Researcher: The target is a THD domain-containing protein from Neobatrachia: MCSTATRGSRRNTLEWRSEDDVAFIQKMEQPMSTTLVAPRPGLYYIYCQVGFVGTDTHLLLLSQVLTWDEATNQNVSLILGTESVSAPPWRASLTLGGLVHLQGEQRLYVHVSHPQFVDYSEGKTFFGVIKIS

The starting antibody Fv, numbered sequentially along each chain, is: VH: EVQLQESGAELVRPGTSVKMSCKAAGYTFTDDDIGWVKQRPGHGLEWIGDISPEKGEINYNEKFKGKATLTADTSSSTAYMQLSSLTSEDSALYYCAREDYGYSPALGYWGQGTLVTVSA VL: DIVMTQSPASLSASVGETVTITCRASENINFLLTWYQQKQGKSPQLLVYNANELAEGVPSRFSGSGSGTQFSLKINSLQPEDFGSYYCQHSDIFTITFGTGTKLEIK

In silico complex, binder last:
């Protein structure tokens, strides 16, 4: 199951809504528009795609999945990608995925360097997690 | 033209509270968060916290939790900050600033500052 | 907590000179760094974001560079209006952190 981005961001973190349900996958909680919460500890596969579109030249785009680490009281990058764009008009897709161990009630965010260029059209920007164990 | 107009200077006594305002004009107030920054003479800039006028969500610098209280009134396009239990360490110039939506996590537009002087 | 340290704390320079101010982050912040200029008696103004992207209206004699933990702001051919204080800044989801500041004075 994945969340799709809604137009808007706070501190370059994208806002999400859940569109569909996957019947036997642990449902994520969403206490804030920017946040998904892993309610149980375990091994998760995280996937995130951020589409970008723009006309500026010579930019470095970044997207990452962050979590709040309770032990250190810090945000920690779980998955990070970058892409250079140079020739306008340009489009890019930063597709990220990885296996991570999460603690119960652990907060997840998607952060981008250029929220103004995020492509909100269907299928371009989405975020999801799957509990493996 | 985006403008943030802050309330006037305050001369207050220790142990009291003060509430200052930041009136926004020239844009849709609910589109962007309002942050607050402390600057003491000869010192740098210190972020206090910010508030989302649209959602009512607030972030505080841990140092200022319990000291500062942020609110916003969307009907008047005004953000407020109250400082409580004032001490001489609270004497400073206080800025409000707009955290620009969709560009960078940057304070793009700043008020003129509210000078608070705490004297015995 | 991320600590942002600027150097030098102050410097003197003449109109027409080129100066460089540095900002060091205690942790890797990629290129997510902002610069502000504060003229004496005025509010800070946004100068550079994302390490090297100039804010609207900022003259091209300003340039930012760096990534990771080491960042620089370069001012070519200083003008009288460039004197004042400069601050770097980083933000994460919940917090904003300013650098220690650099005061640029006319020689």
């Amino acid at each position: 199951m994945c969340s799709t981005a809604t137009r808007g961001s706070r501190r370059n973190t994208l806002e999400w809504r859940s569109e569909d349900d996957v019947a036997f996958i642990q449902k994520m909680e969403q206490p804030m528009s920017t946040t998904l919460v892993a309610p149980r500890p375990g091994l998760y596969y995280i996937y995130c795609q951020v589409g970008f579109v723009g006309t500026d030249t010579h930019l470095l785009l970044l997207s990452q999945v962050l979590t709040w680490d309770e032990a250190t009281n810090q945000n920690v990058s779980l998955i990070l990608g970058t892409e250079s764009v140079s020739a306008p008009p340009w489009r890019a897709s930063l597709t990220l995925g990885g296996l991570v161990h999460l603690q119960g009630e652990q907060r997840l965010y998607v952060h981008v360097s250029h929220p103004q260029f995020v492509d909100y059209s269907e299928g371009k920007t989405f975020f999801g997690v799957i509990k493996i164990s | 033209e985006v403008q943030l107009q802050e309330s006037g200077a305050e001369l207050v006594r220790p142990g009291t509270s003060v509430k200052m305002s930041c009136k926004a004009a020239g844009y849709t107030f609910t589109d962007d968060d309002i942050g607050w920054v402390k600057q003491r003479p000869g010192h740098g800039l210190e972020w206090i916290g910010d508030i989302s006028p649209e959602k009512g969500e607030i972030n505080y610098n841990e140092k200022f939790k319990g000291k500062a209280t942020l609110t916003a009134d969307t009907s008047s396009s005004t953000a407020y900050m109250q400082l409580s239990s004032l001490t001489s360490e609270d004497s400073a110039l206080y800025y409000c600033a707009r955290e620009d939506y969709g560009y960078s996590p940057a304070l793009g537009y700043w008020g003129q500052g509210t000078l608070v002087t705490v004297s015995a | 907590d991320i600590v942002m340290t600027q150097s030098p704390a102050s410097l003197s320079a003449s109109v027409g000179e080129t100066v460089t101010i540095t900002c060091r982050a205690s942790e890797n912040i990629n290129f997510l760094l902002t610069w502000y200029q504060q003229k004496q008696g005025k509010s800070p103004q946004l100068l550079v974001y994302n390490a090297n992207e100039l804010a609207e209206g900022v003259p091209s004699r300003f340039s930012g560079s760096g990534s990771g933990t080491q960042f620089s702001l370069k001012i070519n051919s200083l003008q009288p209006e460039d004197f004042g204080s400069y601050y770097c800044q980083h933000s994460d989801i919940f917090t904003i952190t300013f650098g220690t500041g650099t005061k640029l004075e006319i020689k």

Modeller: All structures and binding effects here are computed predictions, not laboratory measurements.

Researcher: Does VH S52D/Y103S with VL F31I improve predicted binding over the starting design?

Modeller: No, it declines sharply, and no reliable pose emerges. VH Ser52 and Tyr103 only graze the target, whereas VL Phe31 lies against target Leu60, Leu62 and Ser113. Losing that ring may matter, but the three mutations cannot be separated.

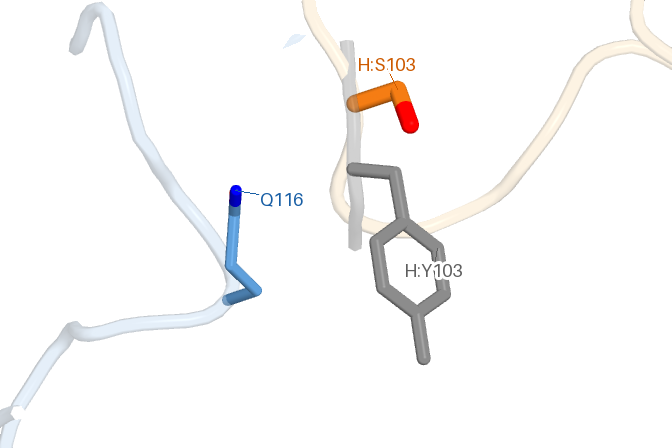
VH Y103S near target Gln116, with the old side chain gray, the new one orange and target residues blue. Here and below, any dashes link polar atoms that lie close in one sampled model; only those that persist from model to model count as bonds in the text.

Researcher: Is VH S52L/E99L with VL F94A predicted to be beneficial, detrimental or neutral?

Modeller: Strongly detrimental, with no dependable placement. Leucine cannot keep VH Glu99's salt bridge to target Arg11, and alanine lacks the ring that VL Phe94 rests on target Trp68, Arg107 and Tyr109. Either loss could contribute.

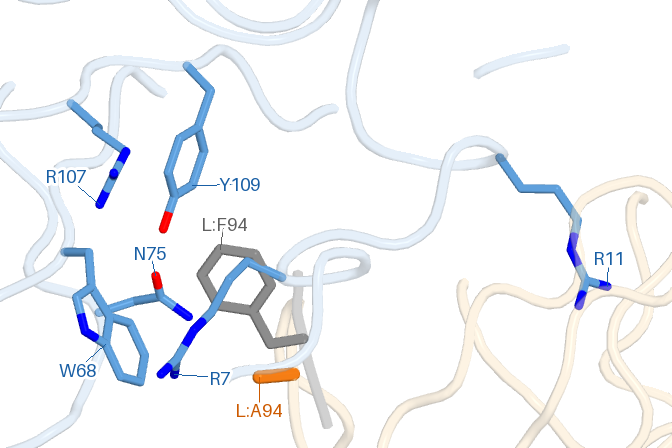
VL F94A with target Arg11, Trp68, Arg107 and Tyr109.

Researcher: After VH E57R with VL N30I/F94Y, does the modelled antibody bind more or less avidly?

Modeller: Much less avidly, it seems, and its position is uncertain. VH Glu57 pairs with target Arg10, which an arginine could repel. The VL mutations also alter side chains touching target Leu62 and Trp68, so the cause stays open.

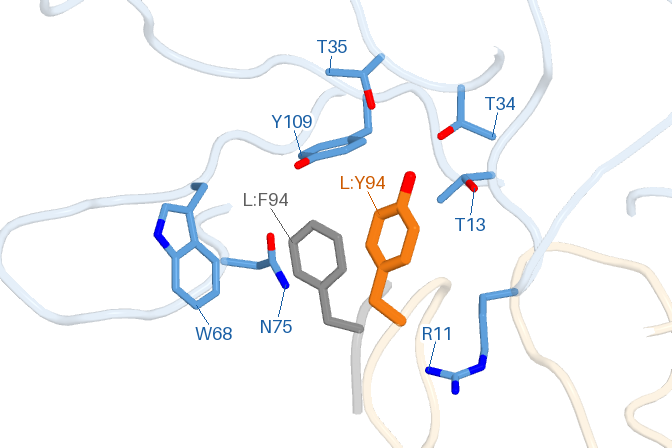
VL F94Y, laid onto the earlier design's pose, with target Arg11, Trp68 and Tyr109.

Researcher: Would VL E53G/I93L/I96R lose grip on the target?

Modeller: Yes, its predicted grip loosens greatly, leaving no trustworthy pose. Glycine gives up VL Glu53's hydrogen bond to target His114, and position 93 changes shape beside target Leu66. VL Ile96 touches target Arg11, so arginine there may bring like charges together.

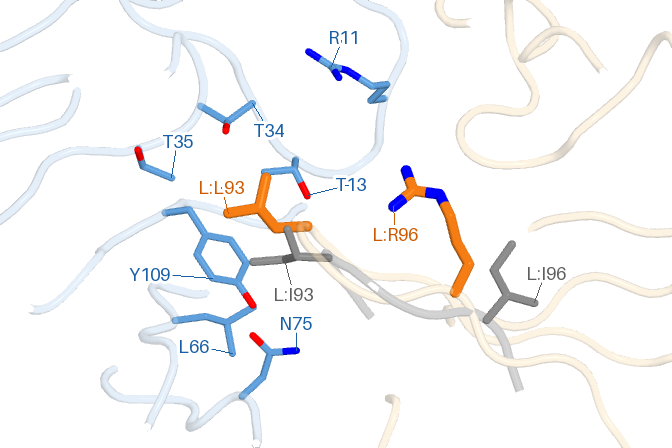
VL I93L/I96R with target Arg11, Thr13, Leu66 and Tyr109.

Researcher: Is VL F31P predicted to improve on the working design?

Modeller: No, it is a large setback, with no convincing pose. This mutation comes alone, so position 31 matters. Proline probably cannot cover target Leu60 and Leu62 as phenylalanine does, and it may also distort CDR-L1.

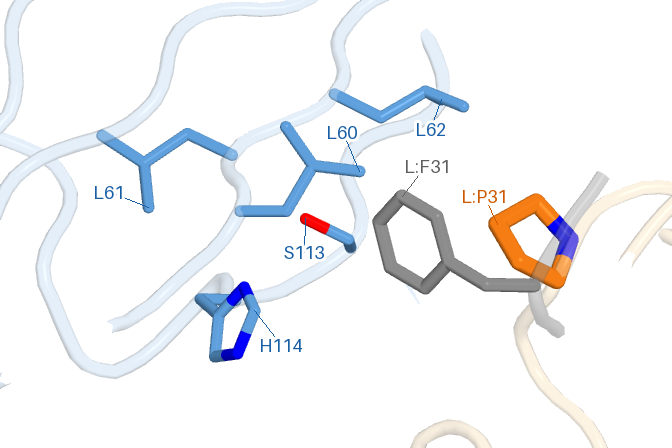
VL F31P, laid onto the earlier design's pose, with target Leu60, Leu62 and Ser113.

Researcher: Does VL N30T hold the target more tightly?

Modeller: Seemingly not; its predicted grip loosens. Threonine touches target Leu62 just as asparagine does, and VL Asp92 even gains packing against target Asn75. The contacts do not explain the decline.

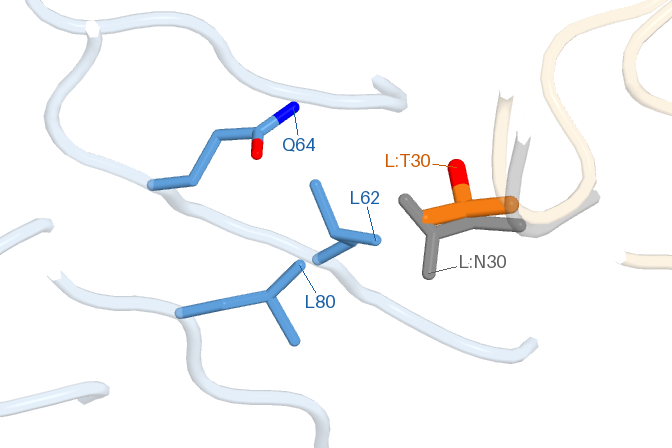
VL N30T with target Leu62, Gln64 and Leu80.

Researcher: Compared with the working design, does VH Y103R improve predicted binding?

Modeller: Yes, it improves, and this becomes the working design. The reason is unclear. Like tyrosine, arginine only skims target Pro115 and Gln116, adding a faint touch on target Asn12. Meanwhile VL Phe94 loses its packing against target Arg107 and Tyr109, and VH Tyr101 leaves target Gly8.

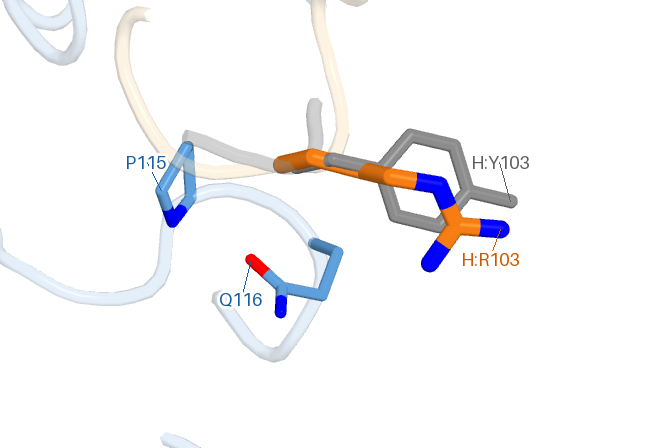
VH Y103R with target Pro115 and Gln116.

Researcher: Which label fits the prediction for VH S104H/P105Q with VL F31Q: beneficial, detrimental or neutral?

Modeller: Detrimental, by a wide margin, with no settled pose. VH Ser104 makes little contact, but Pro105 sits against target Arg11 and Asn12 and may stiffen CDR-H3. Polar glutamine also seems a poor substitute for VL Phe31 on the target's leucines.

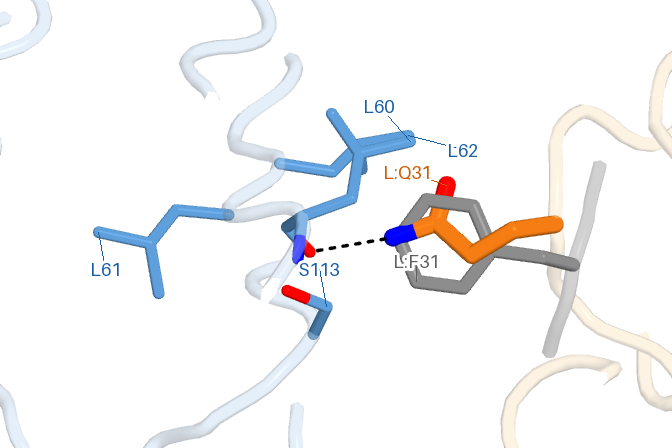
VL F31Q with target Leu60, Leu62 and Ser113.

Researcher: After VH R103L, is modelled binding more or less avid?

Modeller: Less avid, it seems. Leucine keeps only a glancing contact with target Gln116, although VH Asp33 gains packing on target Arg10. Arginine's length or charge may help at this edge, but such light contacts cannot establish that.

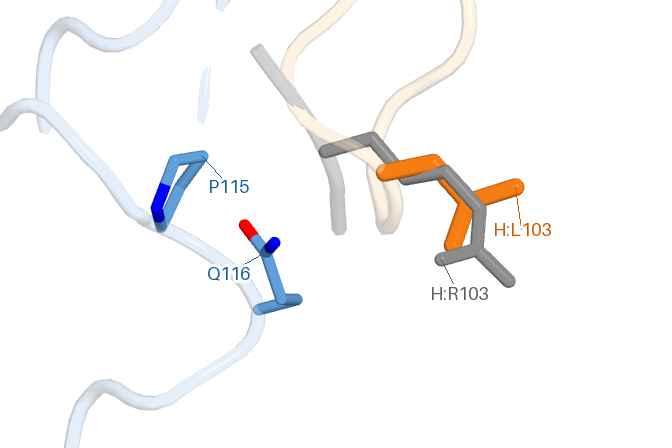
VH R103L with target Pro115 and Gln116.

Researcher: Would VH R103S with VL N30L/I93Q lose grip?

Modeller: Yes, it is predicted to loosen severely, and no clear pose appears. Besides removing VH Arg103 and changing the side chain on target Leu62, it makes VL position 93 polar. That may suit target Leu66 and Tyr109 less well than isoleucine does.

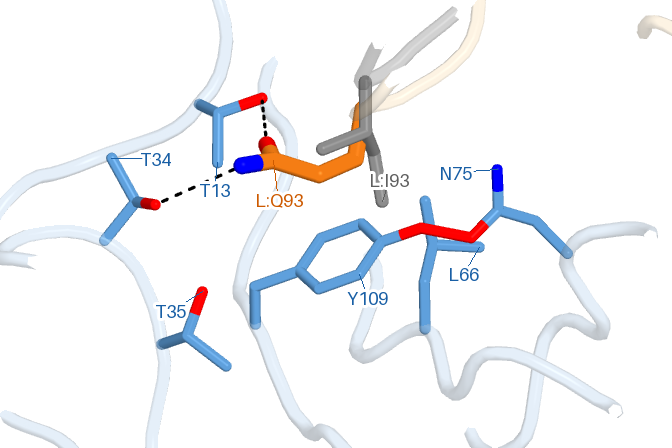
VL I93Q with target Leu66, Asn75 and Tyr109.

Researcher: Is VH R103Y/S104G with VL F31Y a predicted improvement?

Modeller: No, a long way backward. VH Tyr103 finds no lasting contact, and Gly104 stays as peripheral as serine. VL Tyr31 keeps target Leu60 and Leu62 but loses Ser113, while VL Ile93 leaves target Leu66. New contacts with target Arg10 and Gly8 apparently do not compensate. Undoing Y103R probably accounts for part of the drop.

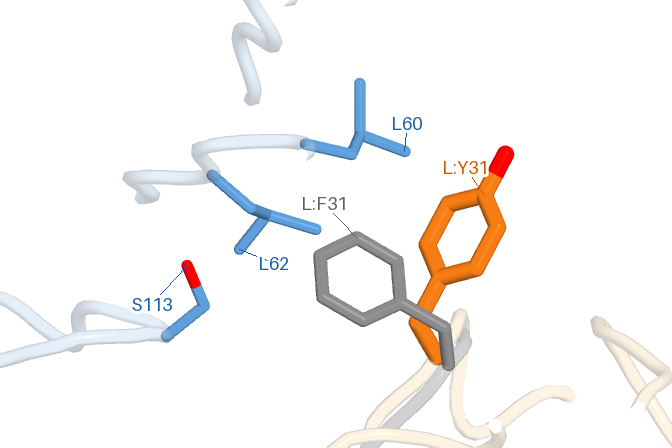
VL F31Y with target Leu60, Leu62 and Ser113.

Researcher: Does VL N30I/S91E/D92N hold on more tightly?

Modeller: Seemingly yes, in the prediction, and all three mutations join the working design. VL Ser91 hardly reaches target Arg11, whereas Glu91 forms a salt bridge with it and hydrogen-bonds to target His111 and the Asn12 backbone. VL Ile30 extends the nonpolar contact from target Leu62 to Leu80, and VL Asn92 makes a backbone hydrogen bond to target Arg11. Moving the negative charge from 92 to 91 plausibly helps, though no mutation is isolated.

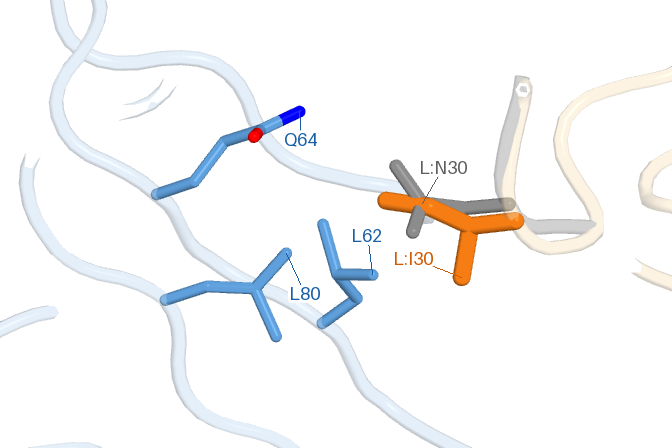
VL N30I with target Leu62, Gln64 and Leu80.

Researcher: Does VL F31I/L32F/E91D improve predicted binding over the working design?

Modeller: No, it declines. VL Phe32 broadens leucine's contact with target Ser113 to include Leu62, His111 and Val112, but VL Ile31 loses the packing on the target's leucines. The shorter VL Asp91 retains the salt bridge to target Arg11 while dropping the hydrogen bonds to Asn12 and His111. Those losses may outweigh the added packing.

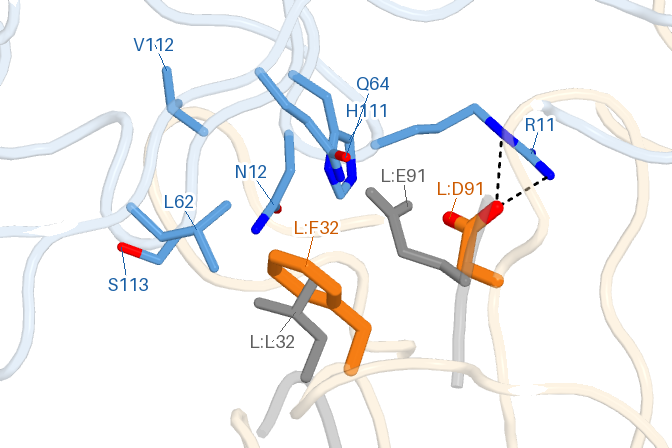
VL L32F/E91D with target Arg11, Asn12, Leu62, His111 and Ser113.

Researcher: Is VH S52D/R103G with VL N92D predicted to be beneficial, detrimental or neutral?

Modeller: Heavily detrimental. VH Ser52 now rests against target Arg10, and aspartate trades that for a probably repulsive approach to target Glu15. VH Glu57 also loses its salt bridge to target Arg10, and Gly103 makes only faint contact. VL Asp92 hydrogen-bonds to target Asn75 in place of the backbone bond to Arg11.

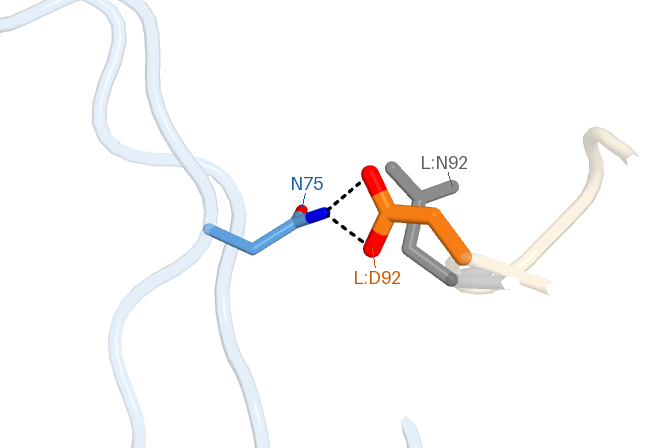
VL N92D with target Asn75.

Researcher: After VH G102S with VL E53Y/N92T, is modelled binding more or less avid?

Modeller: Far less avid, it seems, with no credible pose. VL Glu53 touches target Leu59 and hydrogen-bonds to His114, an arrangement bulky tyrosine may not reproduce. The other mutations could disturb CDR-H3 or VL Asn92's backbone bond to target Arg11.

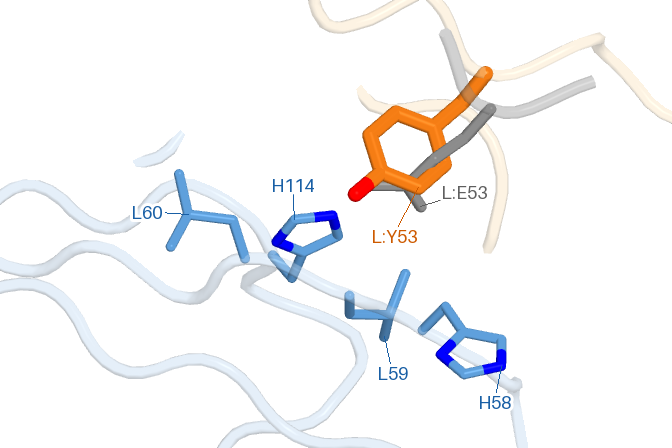
VL E53Y with target His58, Leu59, Leu60 and His114.

Researcher: Would VH R103S by itself lose grip?

Modeller: Yes, the predicted grip loosens. Arginine only brushes target Gln116, and serine has no consistent contact. Elsewhere, VH Glu57 and VL Asn92 lose backbone hydrogen bonds to target Arg10 and Arg11, and VL Glu91 loses packing on target Asn12. Arginine may therefore help indirectly.

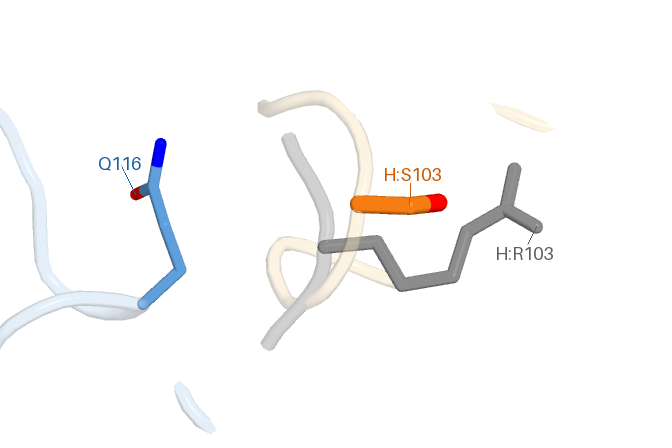
VH R103S with target Gln116.

Researcher: Is VL E27V/L32F/I93L predicted to improve on the working design?

Modeller: Yes, an improvement, and it is carried forward. VL Val27 gives up a hydrogen bond to target Gln74, but VL Phe32 adds packing on target Leu62 and His111. VL Leu93 keeps isoleucine's contacts, reaches target Trp68 and adds a backbone hydrogen bond to Asn75. Fuller packing is a plausible reason. L32F and I93L also appear in earlier losing combinations, so a poor group result need not condemn each member.

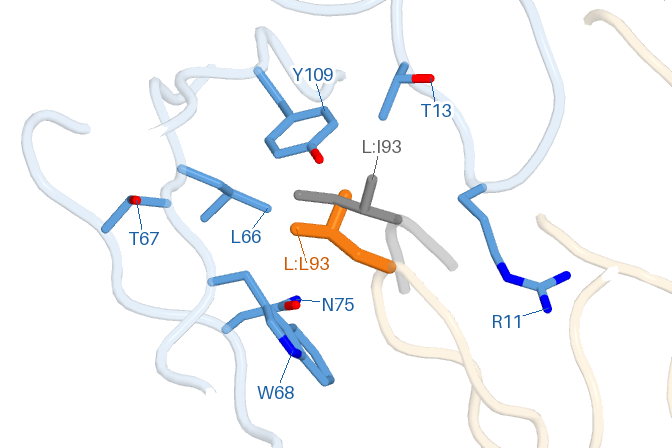
VL I93L with target Arg11, Leu66, Trp68, Asn75 and Tyr109.

Researcher: Which design comes out best overall?

Modeller: That one, carrying VH Y103R and VL E27V/N30I/L32F/S91E/D92N/I93L. It is predicted to bind far better than the start, with a confidently modelled interface: VH: EVQLQESGAELVRPGTSVKMSCKAAGYTFTDDDIGWVKQRPGHGLEWIGDISPEKGEINYNEKFKGKATLTADTSSSTAYMQLSSLTSEDSALYYCAREDYGRSPALGYWGQGTLVTVSA VL: DIVMTQSPASLSASVGETVTITCRASVNIIFFLTWYQQKQGKSPQLLVYNANELAEGVPSRFSGSGSGTQFSLKINSLQPEDFGSYYCQHENLFTITFGTGTKLEIK

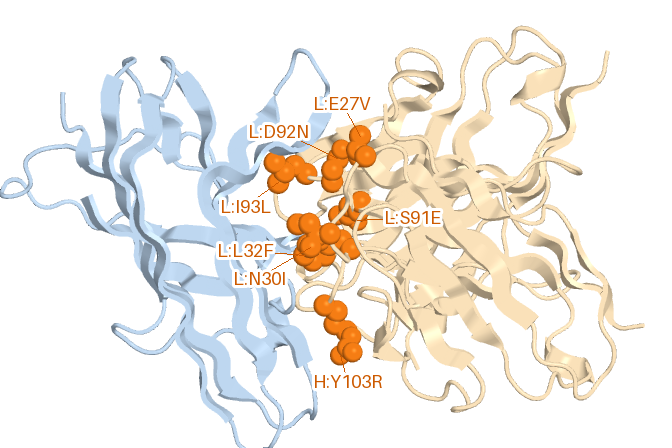
The final complex, with the target pale blue, the binder pale orange and side chains that differ from the start as orange spheres.

Researcher: What does this target want from a binder?

Modeller: The predictions favor acidic side chains around the target's Arg10 and Arg11 loop region. VH Asp33 and Asp50 pair with target Arg10, while VH Asp50, VH Glu99 and VL Glu91 pair with target Arg11. The backbone of VL 92 to 94 also holds that arginine. Nearby, VH Glu54 meets target Arg7, and VH Lys55 meets target Glu15.

They also favor substantial nonpolar side chains on the neighboring strands: VL Ile30, Phe31 and Phe32 over the patch around target Leu62, and VL Leu93 and Phe94 over the patch around target Trp68. VL Asn50 and Glu53 supply hydrogen bonds to target His114. At VH 103, arginine outperforms tyrosine, leucine and serine despite making little contact.

The predictions disfavor replacing VL Phe31, as every variant that does so fares worse, and putting threonine at VL 30. With less certainty, since these mutations come in groups, they disfavor removing the acids or adding positive charge beside target Arg10 and Arg11, placing an acid at VH 52 near target Glu15, and making VL 93 polar.